# Recognition of a helix-turn-helix protein by a nanobody

The target, a helix-turn-helix domain protein from Oxalobacteraceae: MRSIGEILKEERLRLAMNQDDFAAVGGLKRRAQTLYEQNERSPDAVYLRALAAIGVDVQYILTGEQAASALTQFEKDLLAGYRNLDQRGKAGVLGMINGMNAEPGDMQHHFIKQPVSGRTNSR

The starting binder, a nanobody of 117 residues: QVQLVESGGGLVQPGGSLRLSCAASRSISGMALVGWYRQAPGKERESVASHNKNGYINYADSVKGRFTISRDNAKNTVYLQMNSLKPEDTAVYYCTTIDDYRGRRSWGQGTQVTVSS

Structure prediction before any mutation:
Amino acid sequence: MRSIGEILKEERLRLAMNQDDFAAVGGLKRRAQTLYEQNERSPDAVYLRALAAIGVDVQYILTGEQAASALTQFEKDLLAGYRNLDQRGKAGVLGMINGMNAEPGDMQHHFIKQPVSGRTNSR
Amino acid sequence: QVQLVESGGGLVQPGGSLRLSCAASRSISGMALVGWYRQAPGKERESVASHNKNGYINYADSVKGRFTISRDNAKNTVYLQMNSLKPEDTAVYYCTTIDDYRGRRSWGQGTQVTVSS
Repeated sequence: MRSIGEILKEERLRLAMNQDDFAAVGGLKRRAQTLYEQNERSPDAVYLRALAAIGVDVQYILTGEQAASALTQFEKDLLAGYRNLDQRGKAGVLGMINGMNAEPGDMQHHFIKQPVSGRTNSR
Repeated sequence: QVQLVESGGGLVQPGGSLRLSCAASRSISGMALVGWYRQAPGKERESVASHNKNGYINYADSVKGRFTISRDNAKNTVYLQMNSLKPEDTAVYYCTTIDDYRGRRSWGQGTQVTVSS
């Protein structure tokens, strides 16, 4: 698992920032930043909260896992479209996805099934 | 683009005081950092004071106890109160900001401070 210091440096370089500027945003001097990136000290919550304001991925720093995988443009469009749907539309999308991902036995049918996900199944 | 305009510089005797002002063209309440740098003749630009969005303030060791950074978000203005001025404080003083979008830094044009008897 990658260290906090490694990911912190990666995030700083992604933002094209030097250690002086990055530390200053966090309320610290460059030396503290150097020690954090070398894993000689752990950053505190106040420092990390300040960095979140400029787009540092704090979840990635703390867990080693990004808040979401890098999304393709298609995935971004899908989520934006989904979020614009009403509750019924959202349920319909999830029903369609569940139906397309269901294993043959999960559908619980010995006859033609009309609904996806146990309600209606139409094609 | 943020435009920053410094004022309040001038000539002052050792031990005197000056107050620098920096007017910003955009709101400073959203800035990740506001601050002051200075550049003396023949020297590199150095940090003097900074104030991040969370309220943390850093000073250069050479100015601690003599200089005070503050801001007025309603007026979009950053201040530097400089007391007990020394000849070593002679420099061009620059206002600077770091925005909350990818950490971009902006600079003012600078104001001259001269401490001389």

The site centres on a target helix bearing acidic Asp21 and hydrophobic Ala24 and Val25, followed by a loop containing Gly27, Leu28 and Lys29. The starting binder meets the helix with Ala32 and Leu33 of CDR1 and with Ile98 and Arg105 of CDR3, while CDR2 lies along the loop. Numbering is sequential along each chain and follows no antibody scheme.

All structures and binding effects here are computed and would need experimental confirmation.

## Around the helix at Asp21

The predicted affinity of the Leu33Ile variant comes out behind that of the starting design. The CDR1 leucine rests against target Ala24 and Val25, whereas the isoleucine variant has no reliable bound pose. Branching next to the backbone may fit this helix less well, and leucine stays.

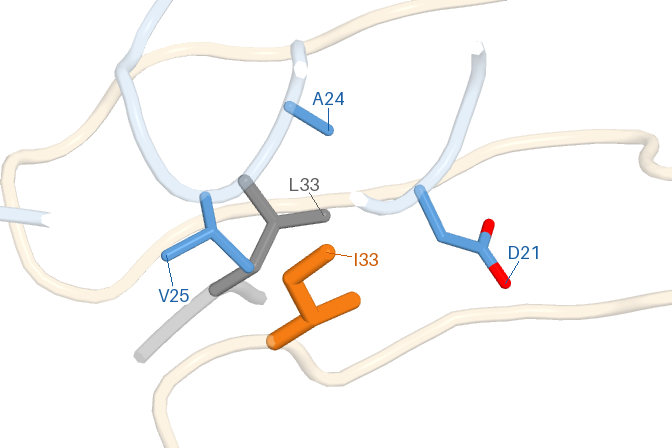
Leu33Ile beside target Asp21, Ala24 and Val25, with the old side chain gray, the new one orange and target residues blue. Dashes in these pictures mark polar contacts in a single prediction; a bond that most other predictions lack is treated as absent in the text.

Arg105Lys, in CDR3, is estimated to boost binding. Lysine preserves the salt bridge to target Asp21 and also packs against that residue, while binder Tyr37 gains a hydrogen bond to it. In CDR2, Asn52 gains contact with target Val25, Asn54 loses its packing on target Ala50, and the Asn58 hydrogen bond moves from the target backbone at Gly27 to Leu28. The shorter cation may let the binder settle differently around the helix. This becomes the best design so far.

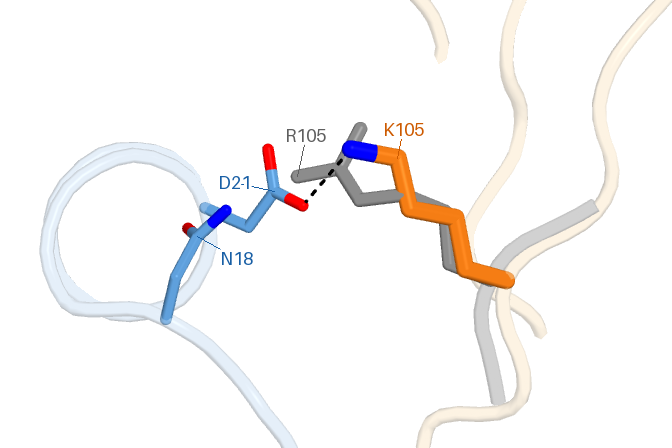
Arg105Lys beside target Asn18 and Asp21, with the old binder laid onto the new pose.

Asn54Asp + Lys105Val brings a steep decline in predicted affinity, and no dependable pose emerges. Binder Asn54 only grazes target Ala50, but Lys105 supplies a salt bridge to target Asp21 that valine cannot form. Losing that charge is a plausible cause, although the two mutations are not separated.

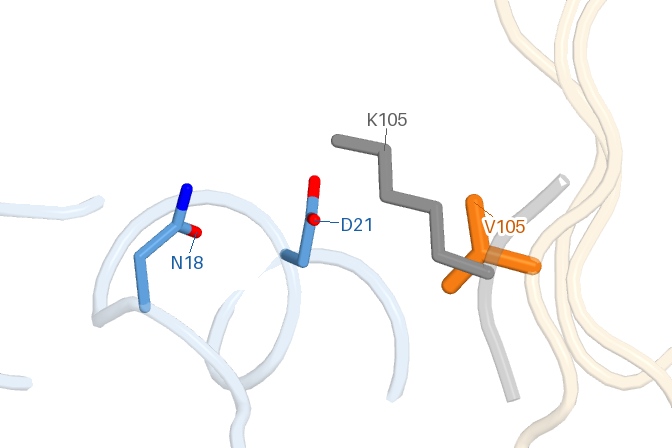
Lys105Val beside target Asn18 and Asp21.

## The CDR3 loop and its neighbours

With Asp99Glu + Tyr101Gly, computed binding increases. Binder residue 99 only brushes target Ile54 in either form. At position 101, the tyrosine's packing against target Ala80, Gly81 and Asn84 gives way to backbone-to-backbone hydrogen bonds with target Ala53 and Gly55. Binder Gly103 adds another with target Ile54, though binder Ala32 and Ile98 lose their packing on target Val25 and Met17, respectively. Glycine's flexibility probably helps the two backbones pair. Both mutations are carried forward.

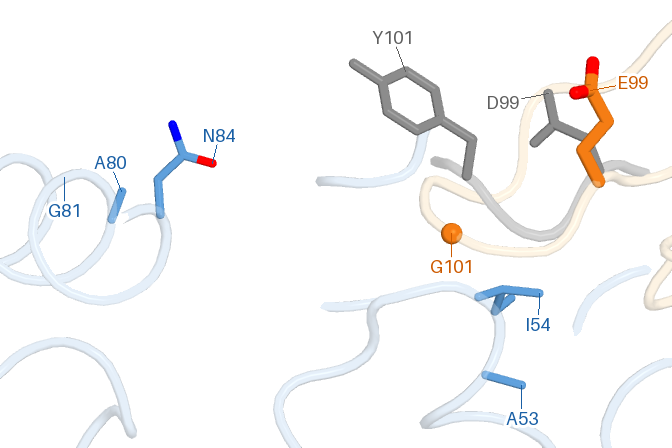
Asp99Glu + Tyr101Gly with target Ala53, Ile54, Ala80, Gly81 and Asn84.

Once Leu33Pro + Tyr56Trp + Lys105Arg is made, the binder is expected to grip far more loosely, and it cannot be placed with confidence. The mutations replace the leucine on target Asp21, Ala24 and Val25, enlarge the ring lying on target Gly27 and Leu28, and restore the less favored partner for target Asp21. Proline may also distort CDR1, but no single cause is isolated.

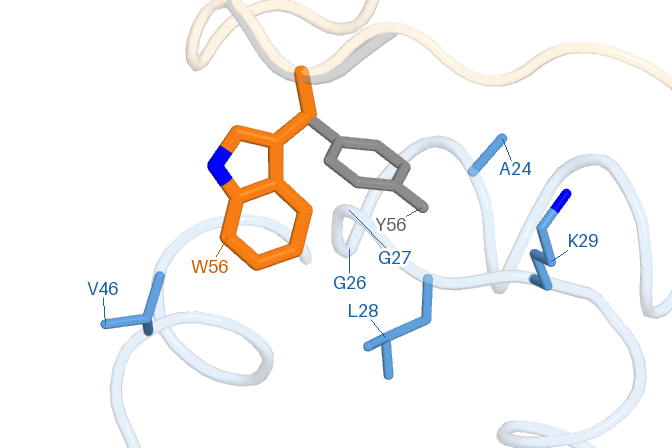
Tyr56Trp near target Gly27, Leu28 and Val46, with the variant laid onto the earlier design's pose.

Against the best design so far, Tyr56Ser + Lys105His is predicted to make a much poorer binder. No convincing pose is found. Serine lacks the ring that covers target Gly27 and Leu28, and histidine, short and mostly uncharged at neutral pH, is unlikely to sustain the salt bridge to target Asp21.

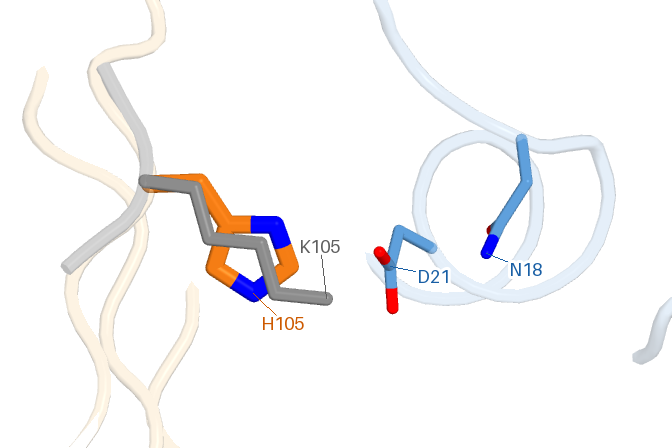
Lys105His beside target Asn18 and Asp21.

The modelled affinity of Asn58Trp + Ile98His + Gly101Trp falls far behind, again without a reliable pose. The original residues provide a hydrogen bond to target Lys29, packing on target Asp21, and backbone bonds to target Ala53 and Gly55, respectively. Rings at any of these positions could crowd the interface.

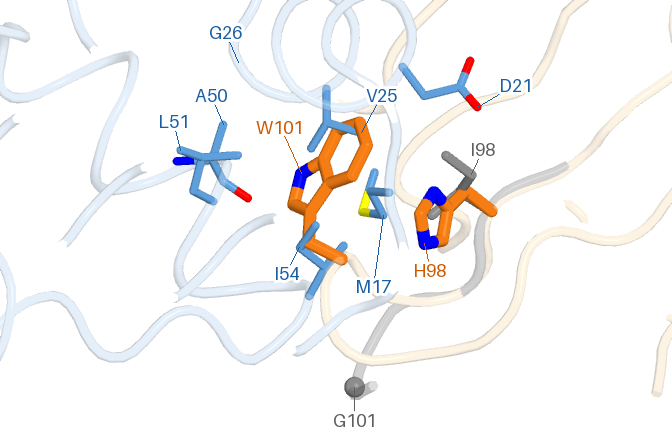
Ile98His + Gly101Trp near target Asp21, Val25 and Ile54, with the variant laid onto the earlier design's pose.

Asp100Tyr + Arg102Leu is estimated to diminish binding. The tyrosine packs against target Ala53, which the aspartate only skims, while the leucine stays as marginal to target Leu15 and Ile54 as the arginine. These contacts do not explain the loss.

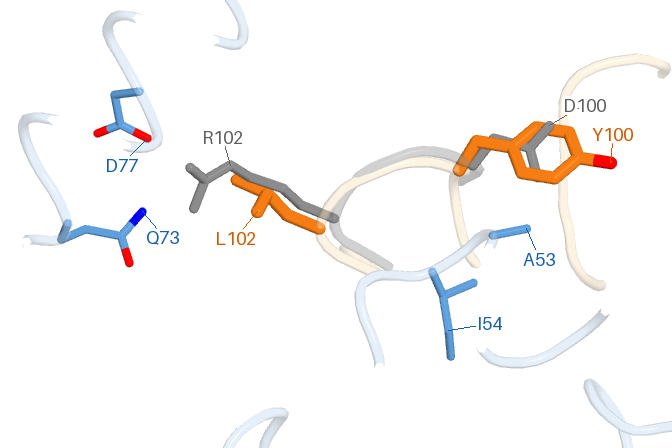
Asp100Tyr + Arg102Leu with target Ala53, Ile54, Gln73 and Asp77, the old binder laid onto the new pose.

## The Val25 patch and the Lys29 loop

Leu33Thr + Tyr56Glu + Tyr59Phe brings a decline in predicted affinity. Threonine retains target Ala24 and Val25 but no longer reaches Asp21, and binder Tyr37 loses its hydrogen bond to target Asn18 and its packing on Asp21. Glutamate covers target Gly27 but not Leu28, while phenylalanine keeps the backbone hydrogen bond to target Lys29. New contacts from binder Ala32 and Asn58 apparently do not compensate.

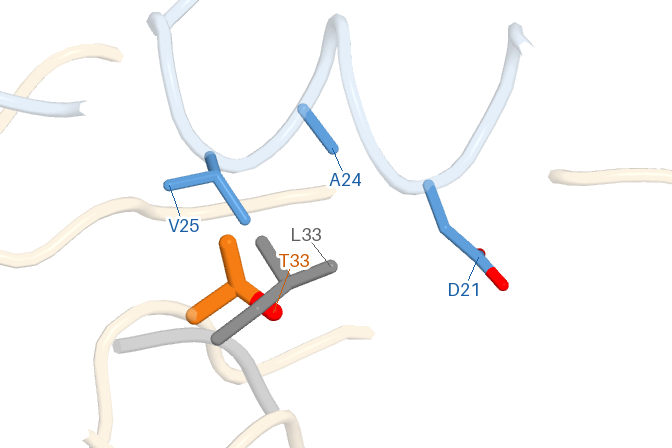
Leu33Thr beside target Asp21, Ala24 and Val25.

With Leu33Met + Gly101Tyr, computed binding decreases. Methionine also misses target Asp21, and the same binder Tyr37 contacts disappear, so branching next to the backbone is unlikely to be the whole story at position 33. The new tyrosine keeps the backbone bond to target Ala53 but not Gly55, and binder Gly103 loses its bond to target Ile54. Either region could account for the decrease.

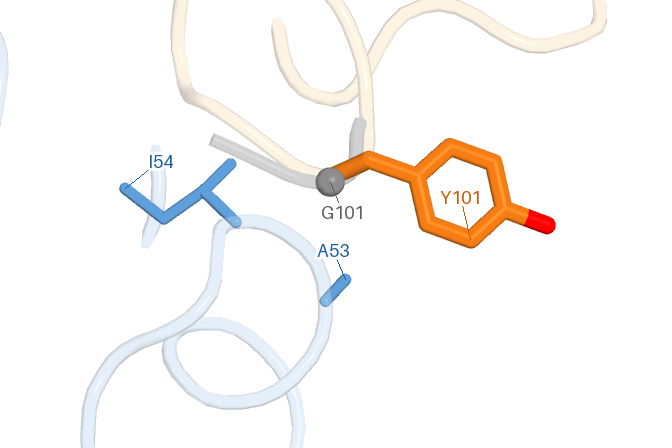
Gly101Tyr beside target Ala53 and Ile54.

With Asn58Asp, the binder is expected to hold about as tightly as the best design so far. A hydrogen bond to target Lys29 becomes a salt bridge, and binder Ala32 regains contact with target Val25. The cost of stripping water from the charges may cancel their attraction. The mutation is not kept.

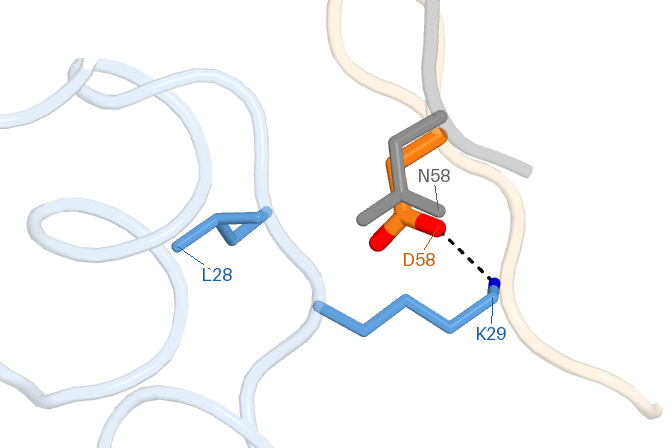
Asn58Asp beside target Leu28 and Lys29.

## Between Val25 and Ile54

Tyr59Phe + Ile98Leu + Gly101Lys is predicted to leave a far poorer binder. Residue 59 loses its backbone hydrogen bond to target Lys29, residue 98 shifts from target Asp21 to Met17 and Ile54, and residue 101 bonds to target Ala53 but no longer Gly55. Since Phe59 retains its bond in an earlier design, the loss here may reflect a shift driven by CDR3.

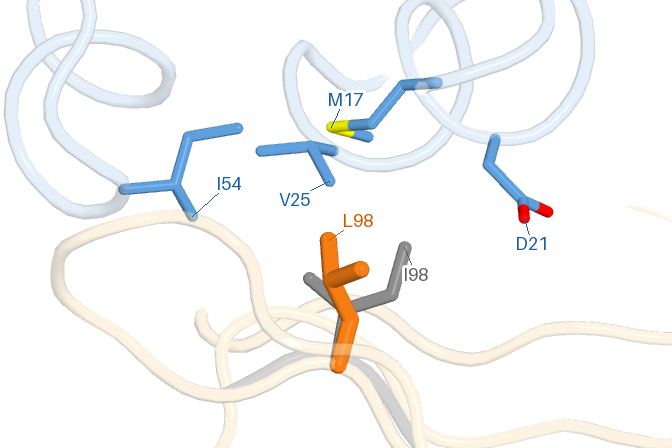
Ile98Leu among target Met17, Asp21, Val25 and Ile54.

The computed affinity of Ala32Phe + Leu33Val + Gly101Val comes out far behind. Phenylalanine packs against target Val25, Ala53 and Ile54, well beyond the alanine's light touch. However, binder Val33 misses target Asp21, binder Val101 has no steady contact, and binder Tyr37 trades its Asn18 bond and Asp21 packing for a hydrogen bond to target Asp20. The added hydrophobic surface seems a poor exchange for these interactions.

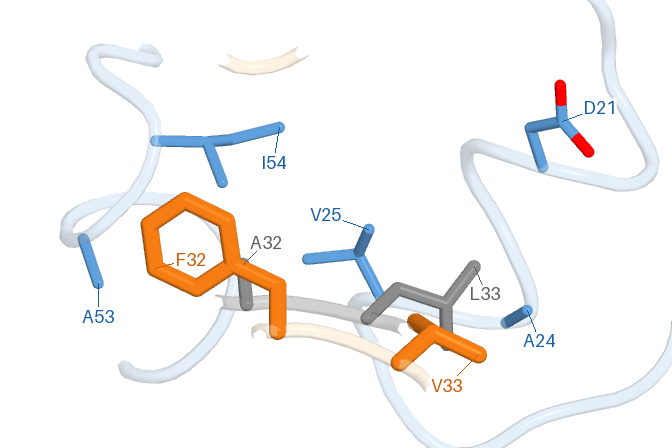
Ala32Phe + Leu33Val with target Asp21, Ala24, Val25, Ala53 and Ile54.

Arg102Asn is estimated to leave binding essentially unchanged and is not kept. Both side chains merely graze target Ile54. The backbone bond between binder Gly101 and target Gly55 disappears, which suggests that it contributes little.

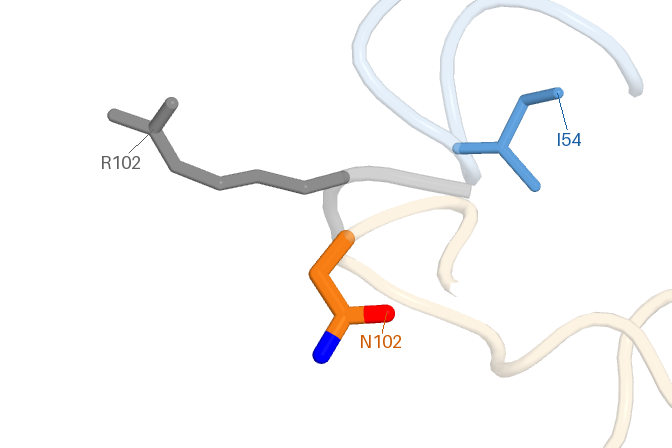
Arg102Asn beside target Ile54.

Leu33Ile, now made in the binder carrying Glu99, Gly101 and Lys105, brings a large decline in predicted affinity. Isoleucine touches target Ala24 and Val25 but not Asp21. Binder Tyr37 loses its bond to target Asn18 and its packing on Asp21, and binder Gly103 releases target Ile54. Gains elsewhere, including a salt bridge from binder Asp61 to target Lys29, do not make up the difference. Because the side chains are isomers, the result points to leucine's shape as important for seating the binder.

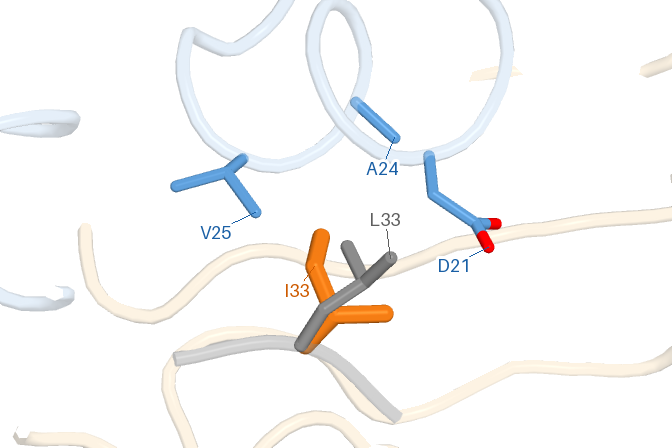
Leu33Ile beside target Asp21, Ala24 and Val25.

Gly101Ala + Arg102His produces no appreciable change in computed binding and is not retained. Alanine keeps the backbone bond to target Ala53 while losing that to Gly55, and histidine remains at the fringe of target Leu15 and Ile54. There appears to be room for a methyl group at binder position 101.

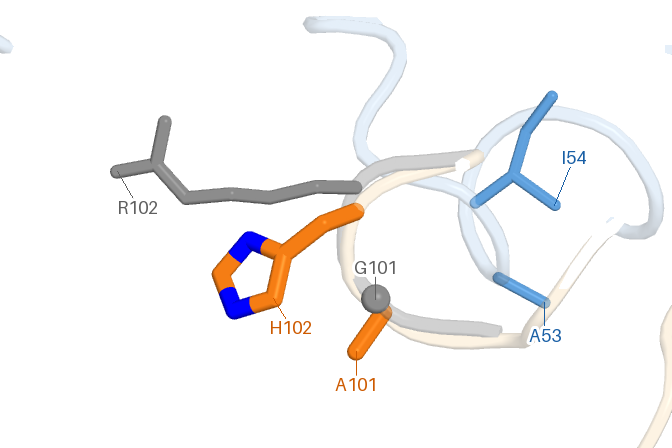
Gly101Ala + Arg102His beside target Ala53 and Ile54.

Once Lys53Ser + Asp100Leu + Arg102Asn is made, the binder is expected to grip more tightly. Leucine packs against target Ala53, where aspartate makes only glancing contact. Binder residue 53 has no steady contact in either form, residue 102 stays peripheral, and the Gly101 bond to target Gly55 is again lost.

Replacing a charge with an aliphatic group beside a nonpolar surface is a plausible source of the gain, especially as Arg102Asn alone is neutral. Yet Lys53Ser may contribute, and Tyr100 reaches the same alanine in a less favored design, so that contact alone is no guarantee. All three mutations are carried forward.

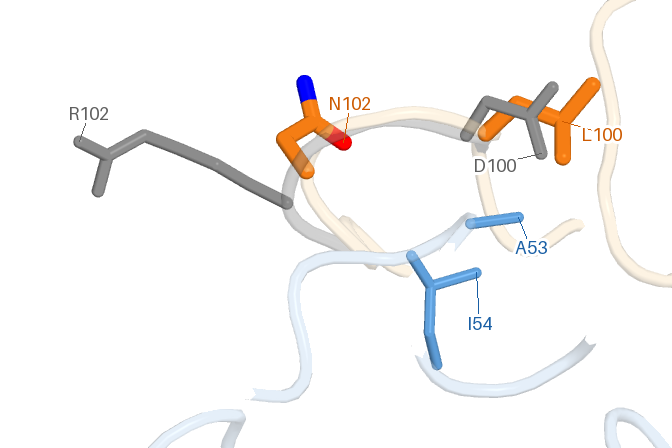
Asp100Leu + Arg102Asn beside target Ala53 and Ile54.

## CDR2 along the target loop

Tyr56Phe + Asn58Asp is predicted to bind about as well as the best design so far and is not adopted. Phenylalanine lies on target Gly27 and Leu28 as tyrosine does, and aspartate again turns the hydrogen bond to target Lys29 into a salt bridge without evident benefit.

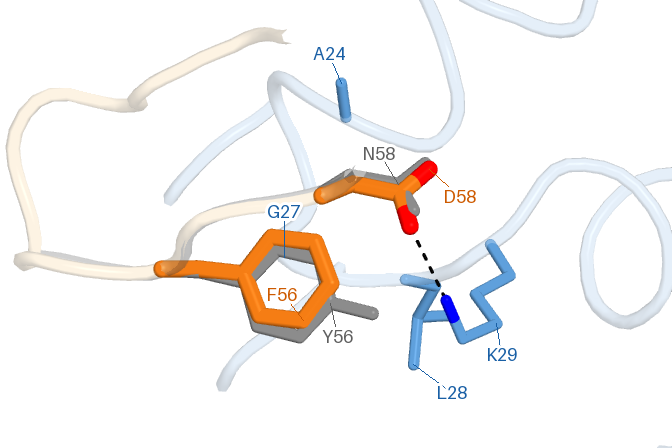
Tyr56Phe + Asn58Asp near target Gly27, Leu28 and Lys29, with the old binder laid onto the new pose.

The predicted affinity of Tyr56Phe alone comes out about even. Packing against target Gly27 and Leu28 persists, suggesting that the ring does the work and the hydroxyl is dispensable. Tyrosine stays.

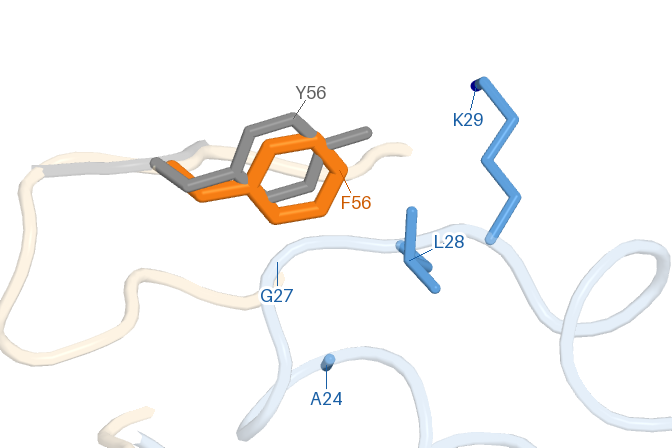
Tyr56Phe beside target Ala24, Gly27, Leu28 and Lys29.

## The interface as a whole

The best design overall: QVQLVESGGGLVQPGGSLRLSCAASRSISGMALVGWYRQAPGKERESVASHNSNGYINYADSVKGRFTISRDNAKNTVYLQMNSLKPEDTAVYYCTTIELGNGRKSWGQGTQVTVSS

It carries Lys53Ser + Asp99Glu + Asp100Leu + Tyr101Gly + Arg102Asn + Arg105Lys. It is predicted to bind far better than the starting design, with moderate confidence in the modelled interface.

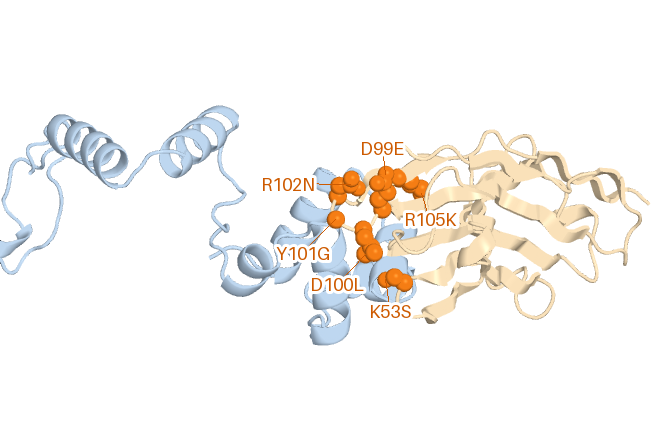
The final complex, with the target pale blue, the binder pale orange and side chains that differ from the start as orange spheres.

At the target's Asp21–Val25 helix, the predictions favor leucine at binder position 33 and lysine at 105, supported by Tyr37 and Ile98. Lysine is preferred to arginine as the partner of target Asp21. Every design that replaces Leu33 or Ile98, or removes the charge at 105, fares worse, although among these only Leu33Ile is tested alone.

At target Ala53 and Ile54, the predictions favor backbone pairing through binder residues 101 and 103. Position 101 suits glycine and appears to tolerate alanine, while larger side chains occur only in less favored designs. Leucine at 100 belongs to the best combination, and position 102 accepts several polar residues.

Along the target's Gly27–Lys29 loop, they favor tyrosine or phenylalanine at binder position 56 and accept either asparagine or aspartate at 58. They offer no reason to pursue extra salt bridges or hydrophobic bulk at the expense of the fit around target Asp21 or the backbone pairing of CDR3.